The target is an AMP-binding enzyme from Burkholderiaceae.

Target sequence: MIKASGYRISPFEVEEACCRHPAVEAAGVIGVVDAERGSRVKAYIVLAGGFNANAETADSIRQFVRDAHSQFGYPKVIEFLDELPSSQSGKVDRKALRERRPVTEF

Starting binder sequence: ESPREFIERLLRMIMRRMEAQIRRGEADPRVFRRSRRKLEFYLEWGREKGIDMREWERMVEDILERYKRALRRKGYNY

A model of the two together, with the target as the first chain:
Amino acid sequence: MIKASGYRISPFEVEEACCRHPAVEAAGVIGVVDAERGSRVKAYIVLAGGFNANAETADSIRQFVRDAHSQFGYPKVIEFLDELPSSQSGKVDRKALRERRPVTEF
Amino acid sequence: ESPREFIERLLRMIMRRMEAQIRRGEADPRVFRRSRRKLEFYLEWGREKGIDMREWERMVEDILERYKRALRRKGYNY
């Protein structure tokens, strides 16, 4: 569970919500501490074909999750990847995601 | 942007992608299943918001059938 702004947020549920957006092929969600000492939801997104890894696409995904899932449990931070790290079971390896250094965040 | 406009934009985005794949001979069963799930979600979401989705339902039915035909042309059982 991710604790953000006093709410308990399921990474799995946020991942599922992201994957309902047209641009999203796959999603991995973690909690991160930002420079303002808050805990925030971060989504790593693999884009479906035909979409660009830019601020406009990130904003669309963010707004979709906010509107379709939760006004509190939506990704404040988005980073695009070519692929997600997978565990031996084929699930998203969130530990690997937590250990990554940010590259380009939206 | 209103909820109606947002939902309609999402529907158009995924239908346009599917259309392009049909034209390019790039139909794929995994994309079909994911796209169908997304389209069905958007239709239901629109109905829950009180939007008349009947025209969109017809358009979604059409693109899904056309996509299935494209899959069958590639040898898949659909």
């Amino acid at each position: 569970m991710i604790k953000a702004s006093g709410y308990r947020i399921s990474p799995f549920e946020v991942e599922e919500a992201c994957c309902r957006h047209p641009a999203v092929e796959a999603a991995g969600v973690i909690g991160v501490v930002d420079a303002e000492r808050g805990s925030r939801v971060k989504a790593y997104i693999v884009l479906a074909g035909g979409f660009n890894a830019n601020a406009e696409t990130a904003d669309s995904i963010r707004q979709f999750v906010r509107d379709a899932h939760s006004q509190f449990g939506y990704p404040k931070v988005i980073e695009f990847l070519d692929e997600l790290p997978s565990s031996q079971s084929g699930k998203v390896d969130r530990k690997a995601l937590r250990e990554r250094r940010p590259v380009t965040e939206f | 942007e209103s909820p109606r406009e947002f939902i309609e934009r999402l529907l158009r985005m995924i239908m346009r992608r599917m259309e392009a794949q049909i034209r390019r001979g790039e139909a794929d069963p995994r994309v079909f299943r994911r796209s169908r799930r997304k389209l069905e979600f958007y239709l239901e979401w629109g109905r829950e918001k009180g939007i008349d989705m009947r025209e969109w339902e017809r358009m979604v039915e059409d693109i899904l059938e056309r996509y299935k035909r494209a899959l069958r042309r590639k040898g898949y059982n659909y």

All structures and effects here come from a computer model's assessment of the interface, and none is confirmed by experiment.

## Step 1: positions 10 and 38

What happens when the binder takes L to W at position 10, in helix 1, and K to H at position 38, in helix 2? The pair is expected to reduce affinity, so the starting design remains the reference, the best design so far. The model places neither binder reliably, so contacts cannot explain the difference.

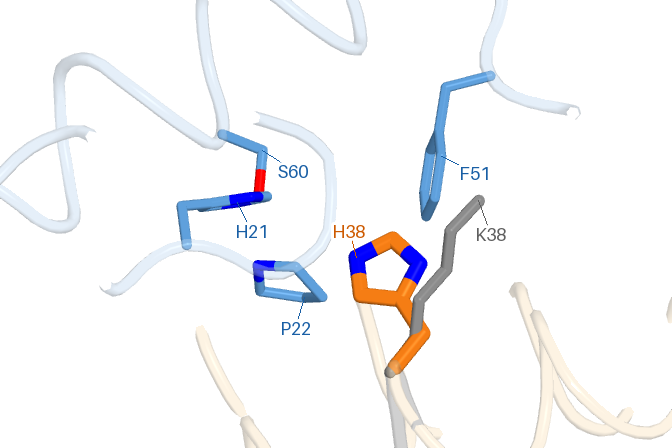
K to H at position 38 near target H21, P22, F51 and S60, with the old binder overlaid on the new pose (old side chain gray, new orange, target residues blue). These views use one predicted model apiece and draw its polar contacts as dashes; the discussion ignores those that don't recur across predictions.

## Step 2: positions 10 and 34

How does L to F at position 10 fare with R to H at position 34, in helix 2? By the model, this variant is less likely to bind, and it is dropped. Both mutations introduce rings, but where those rings meet the target is uncertain.

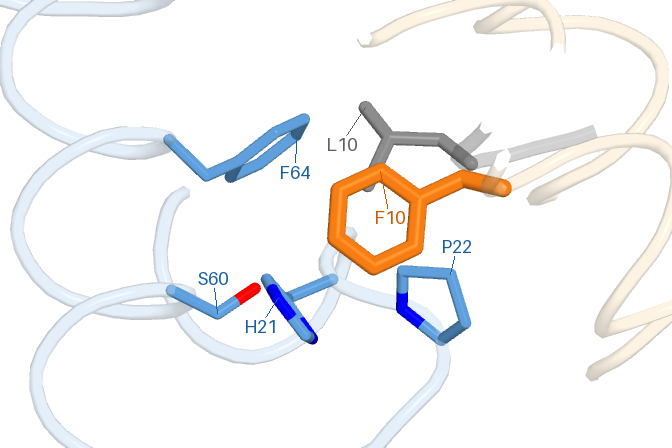
L to F at position 10, with target H21, P22, S60 and F64.

## Step 3: positions 10 and 17

What if L to F at position 10 comes with R to H at position 17, also in helix 1? Affinity is expected to fall, and the reference stays. Placement is still uncertain. All three aromatic variants at position 10 carry a second mutation, so the ring alone cannot be blamed.

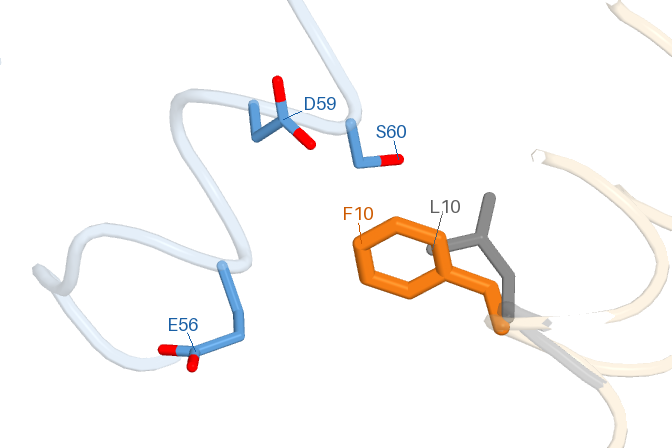
L to F at position 10 near target E56, D59 and S60, with the old binder overlaid on the new pose.

## Step 4: position 74

Does K to R at position 74, in helix 3, matter? Predicted affinity is about unchanged, and the mutation is not kept. The binder's R74 preserves the positive charge and makes no consistent contact with the target, which may explain the lack of effect.

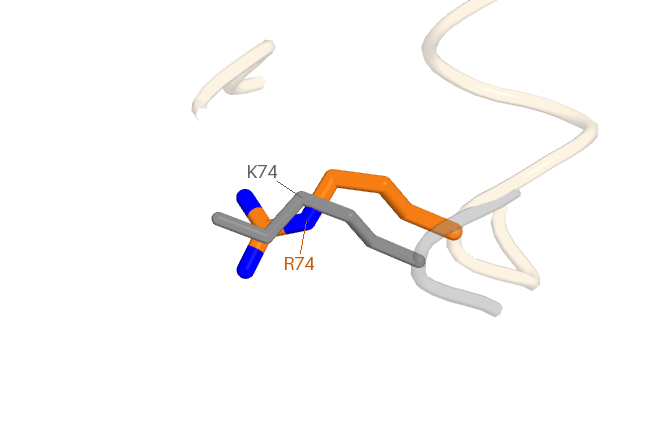
K to R at position 74, with no target residue near enough to draw.

## Step 5: positions 34 and 42

What follows from R to L at position 34 and Y to W at position 42, both in helix 2? Binding becomes less likely in the model, so neither is kept. A charge disappears and a ring grows, but there is no dependable pose in which to interpret them.

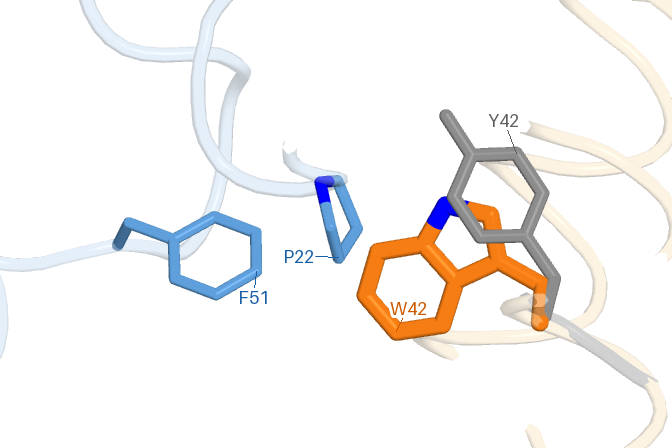
Y to W at position 42 near target P22 and F51, with the old binder overlaid on the new pose.

## Step 6: positions 14 and 42

How about I to A at position 14, in helix 1, with Y to R at position 42? These are expected to reduce affinity and are discarded. Both give up hydrophobic surface, though the unsettled pose leaves the cause open.

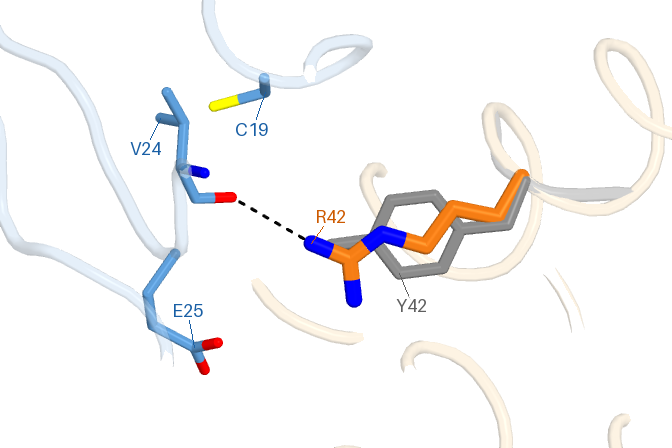
Y to R at position 42 near target C19, V24 and E25, with the old binder overlaid on the new pose.

## Step 7: positions 28 and 42

What does Y to R at position 42 do alongside D to S at position 28, in a loop? The model makes this design less likely to bind than the reference, which stands. Two setbacks with arginine suggest it suits position 42 poorly, but neither isolates it or yields trustworthy contacts.

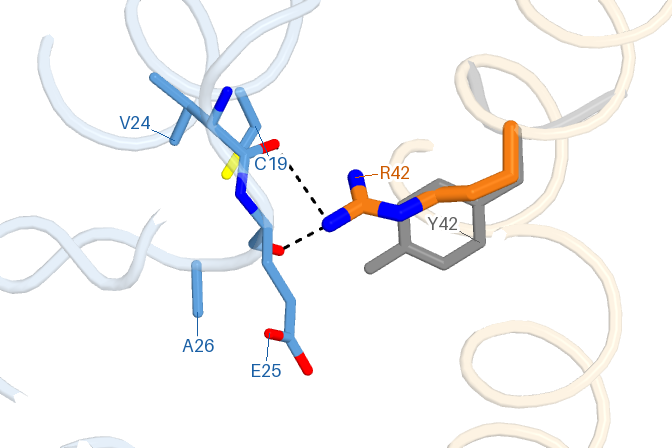
Y to R at position 42 near target C19, V24, E25 and A26, with the old binder overlaid on the new pose.

## Step 8: position 41

What is the effect of F to L at position 41, in helix 2? This single mutation is expected to reduce affinity, so the binder keeps F41. Leucine is also hydrophobic, so the ring's size or flat shape may matter, although neither pose is reliable.

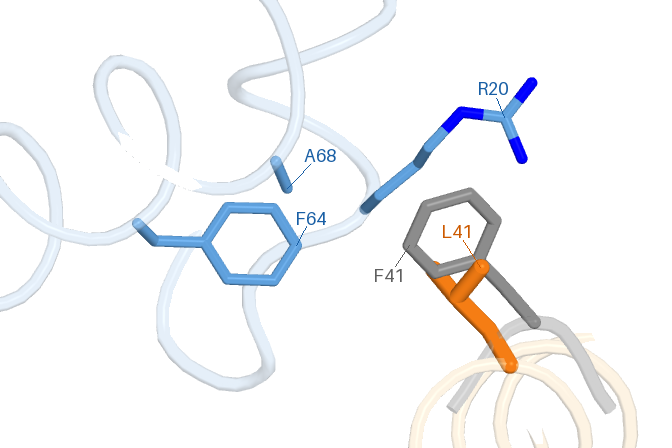
F to L at position 41, with target R20, F64 and A68.

## Step 9: positions 42 and 45

How does helix 2 respond to Y to D at position 42 and W to R at position 45? The variant is predicted to be less likely to bind and is set aside. Charges replace two aromatic side chains a turn apart, with no settled pose to show which matters.

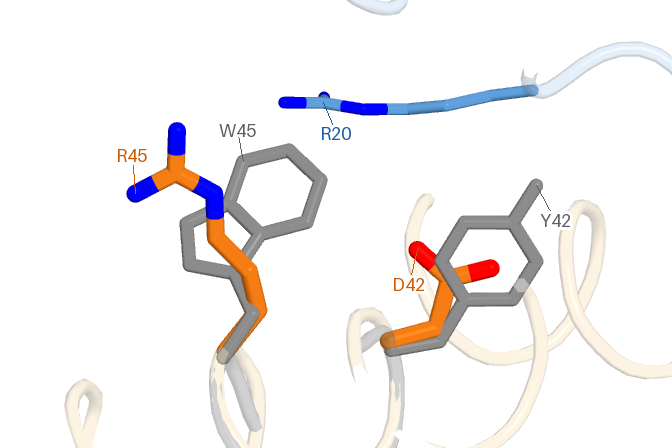
Y to D at position 42 and W to R at position 45 near target R20, with the old binder overlaid on the new pose.

## Step 10: positions 38 and 45

What comes of K to W at position 38 with W to L at position 45? Expected affinity drops, and the reference holds. Helix 2 loses a charge and its largest ring moves two turns, but the contacts are too uncertain to give a reason.

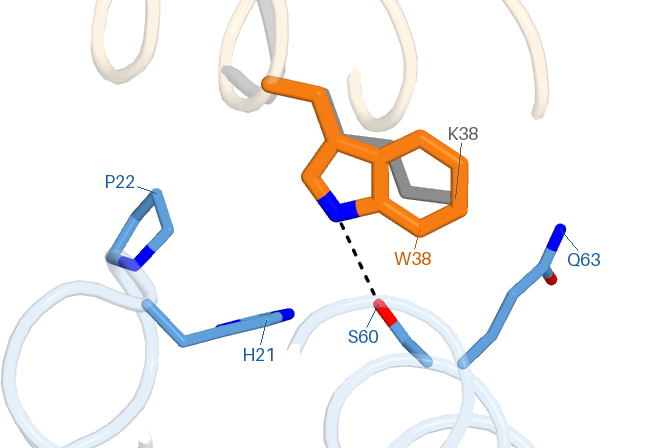
K to W at position 38 near target H21, P22, S60 and Q63, with the old binder overlaid on the new pose.

## Step 11: position 42

What does Y to Q at position 42 do alone? It is expected to enhance affinity greatly, and this design becomes the reference. The binder now takes a well-defined pose, with its Q42 hydrogen bonding to the backbone of target R20. Glutamine is slimmer and more flexible than tyrosine, which may let helix 2 settle against the target.

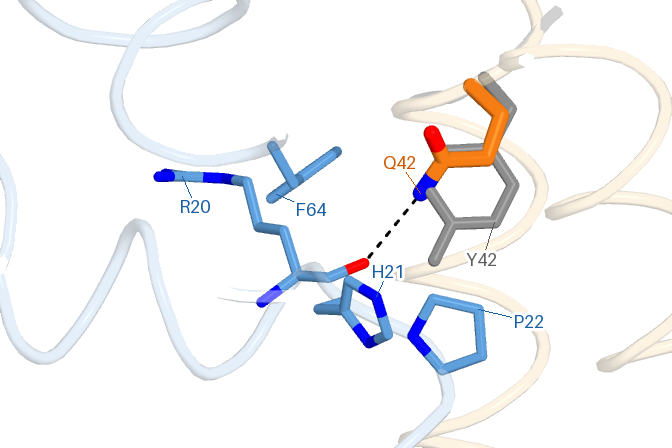
Y to Q at position 42, with target R20, H21, P22 and F64.

## Step 12: positions 41 and 45

How do F to K at position 41 and W to Y at position 45 fare? By the model, binding is far less likely, and both are rejected. In the reference, binder F41 rests against target R20, F64 and A68, while binder W45 covers target F64, D67 and A68. The variant has no clear pose, plausibly because a charge and a smaller ring fit this largely nonpolar patch poorly.

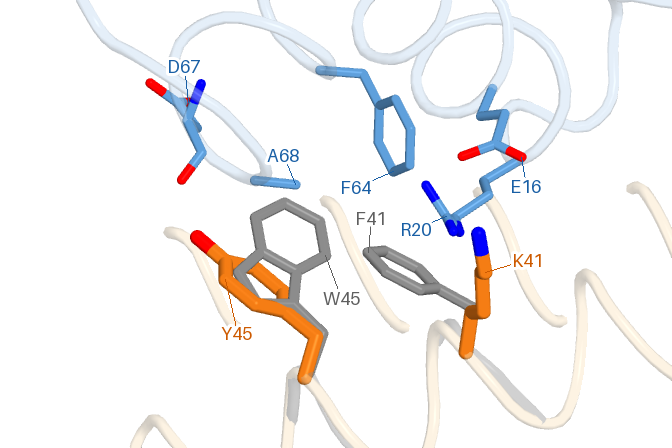
F to K at position 41 and W to Y at position 45, overlaid on the earlier pose near target E16, R20, F64, D67 and A68.

## Step 13: positions 42 and 45

What about Q to N at position 42 with W to A at position 45? A large loss of affinity is expected, so the reference stays. The pose becomes uncertain. The shorter asparagine may not reach the backbone of target R20, and alanine offers little surface to target F64, D67 and A68. Either could contribute.

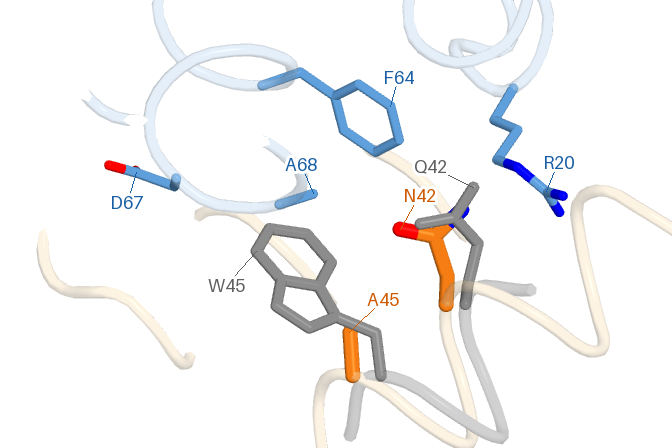
Q to N at position 42 and W to A at position 45, with target R20, F64, D67 and A68.

## Step 14: positions 6 and 38

What results from F to Q at position 6, in helix 1, and K to N at position 38? They are expected to reduce affinity sharply and are not kept.

Binder F6 lies against target Q63 and F64. Its replacement still touches F64 and hydrogen bonds to that residue's backbone and to target D67. Binder K38 runs along target R20, H21 and P22 and bonds to the backbone of target H21, P22 and V24, whereas asparagine keeps only the R20 contact. Binder Q42 also loses its bond to target R20.

New hydrogen bonds join the backbone of binder E1 to target Q63, and binder R9 to target S60. Apparently these do not make up for losing the ring and lysine's long reach.

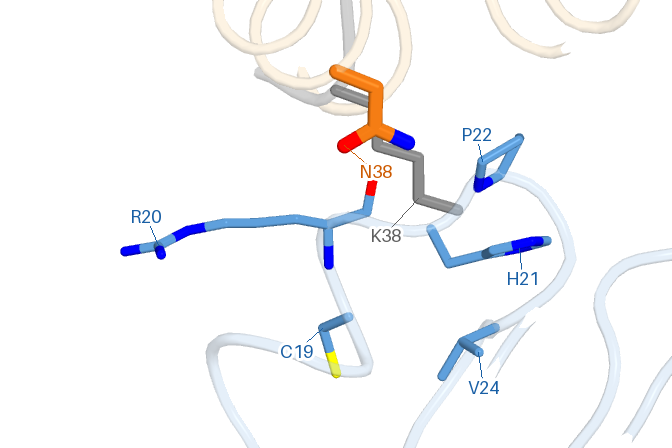
K to N at position 38, with target C19, R20, H21, P22 and V24.

## Step 15: positions 41 and 45

Where do F to Y at position 41 and W to V at position 45 lead? The model finds the variant far less likely to bind, leaving the reference in place. The original rings' packing around target F64 and A68 gives way to an uncertain pose. Tyrosine's hydroxyl may be costly to bury, or valine may be too small.

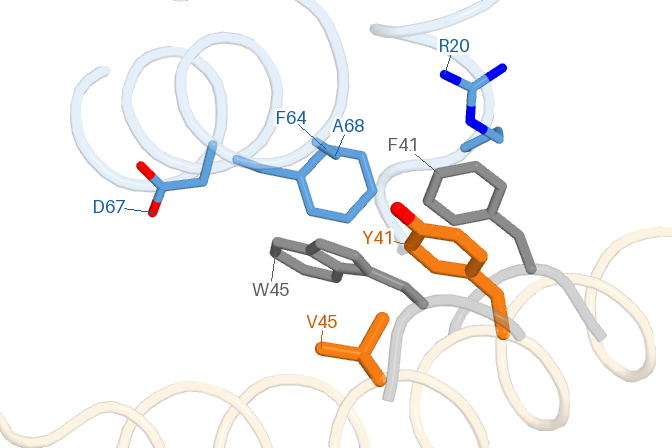
F to Y at position 41 and W to V at position 45, with target R20, F64, D67 and A68.

## Step 16: positions 14 and 42

What happens with I to L at position 14 and Q to L at position 42? Together they are expected to enhance affinity, and both enter the reference. Binder L14 meets target P22, as isoleucine does. Binder L42 gives up the hydrogen bond to target R20 and only grazes target P22 and F64. These contacts do not explain the gain, but they suggest that step 11 owes more to removing tyrosine than to adding a hydrogen bond.

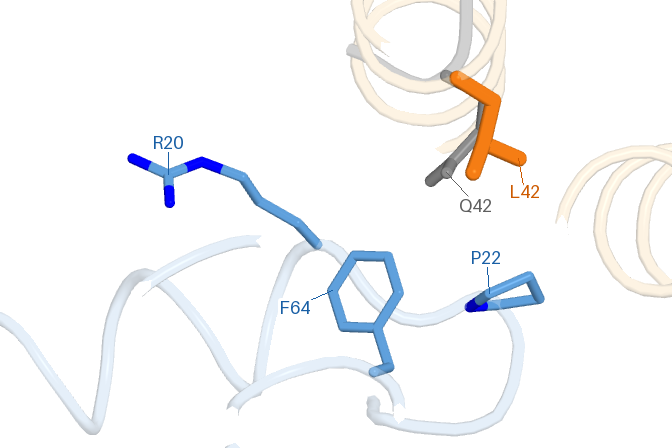
Q to L at position 42, with target R20, P22 and F64.

## Step 17: positions 34 and 41

How does the binder take R to Y at position 34 and F to W at position 41? Predicted affinity falls steeply, and the pair is dropped. Binder R34 forms a salt bridge with target E25, while tyrosine finds no lasting partner. Binder W41 meets the same target residues as phenylalanine: R20, F64 and A68. The lost charge or the bulkier ring could be responsible.

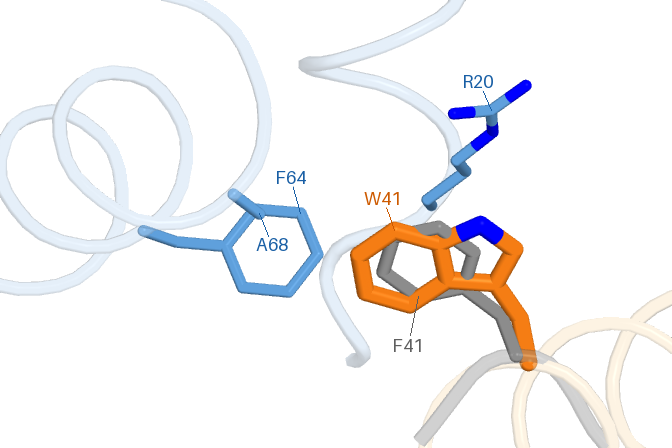
F to W at position 41, with target R20, F64 and A68.

## Step 18: positions 6 and 34

What do F to T at position 6 and R to K at position 34 bring? Binding is much less likely by the model, so the reference is unchanged. Binder K34 preserves the salt bridge to target E25, but binder T6 loses the ring's contacts with target Q63 and F64. That makes position 6 the likelier cause, though it is not tested alone.

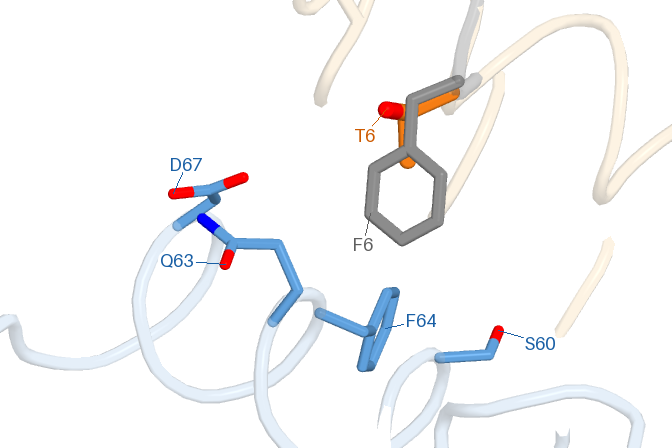
F to T at position 6, with target S60, Q63, F64 and D67.

## Step 19: positions 13 and 17

What follows from M to E at position 13 and R to A at position 17, both in helix 1? The design is more likely to bind, by the model, and becomes the reference.

Binder M13 touches target P22 and F51, while glutamate keeps only F51. Binder R17 hydrogen bonds to the backbone of target G49, while alanine just brushes target G49 and F51. Elsewhere, binder K38 gains packing and a backbone hydrogen bond with target P22, and binder R34 loses its salt bridge to target E25. The pair may let the target's P22 loop sit closer to the lysine, but neither mutation can take sole credit.

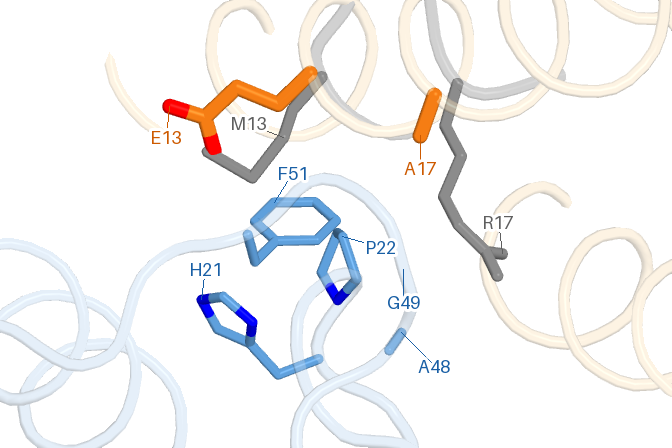
M to E at position 13 and R to A at position 17, with target H21, P22, A48, G49 and F51.

## The resulting design

The best design is that of step 19, which carries E13, L14, A17 and L42 and is predicted to be far more likely to bind than the start.

Final binder sequence: ESPREFIERLLRELMRAMEAQIRRGEADPRVFRRSRRKLEFLLEWGREKGIDMREWERMVEDILERYKRALRRKGYNY

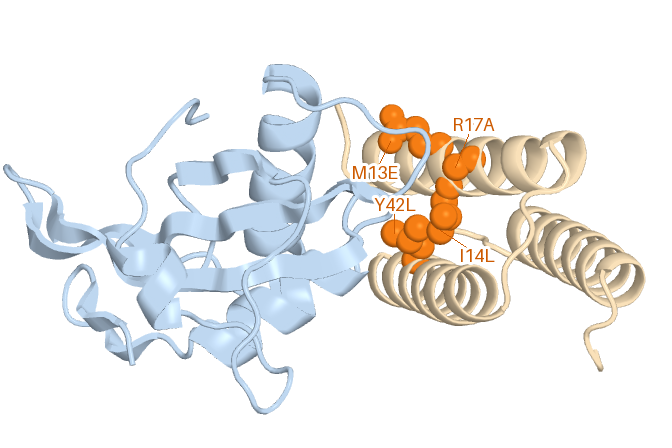
The final complex, with the target pale blue, the binder pale orange and side chains that differ from the start as orange spheres.

## What this target wants

The predictions favor aromatic cover for the target helix bearing Q63, F64, D67 and A68, supplied by binder F6, F41 and W45. At the target's P22 loop, they favor hydrophobic packing from binder L10 and L14, plus a long hydrogen bond donor, binder K38, that reaches the backbone of target H21, P22 and V24.

Binder position 42 does best with a medium-sized, uncharged side chain such as leucine or glutamine. Near target F51, binder E13 and A17 are favored as a pair. The salt bridge to target E25 appears dispensable.

The predictions argue against rings or charges at binder position 42, smaller side chains at 6 and 45, and replacing K38 or F41. Most of these warnings rest on paired mutations, and only those against leucine at 41 and tyrosine at 42 come from single changes.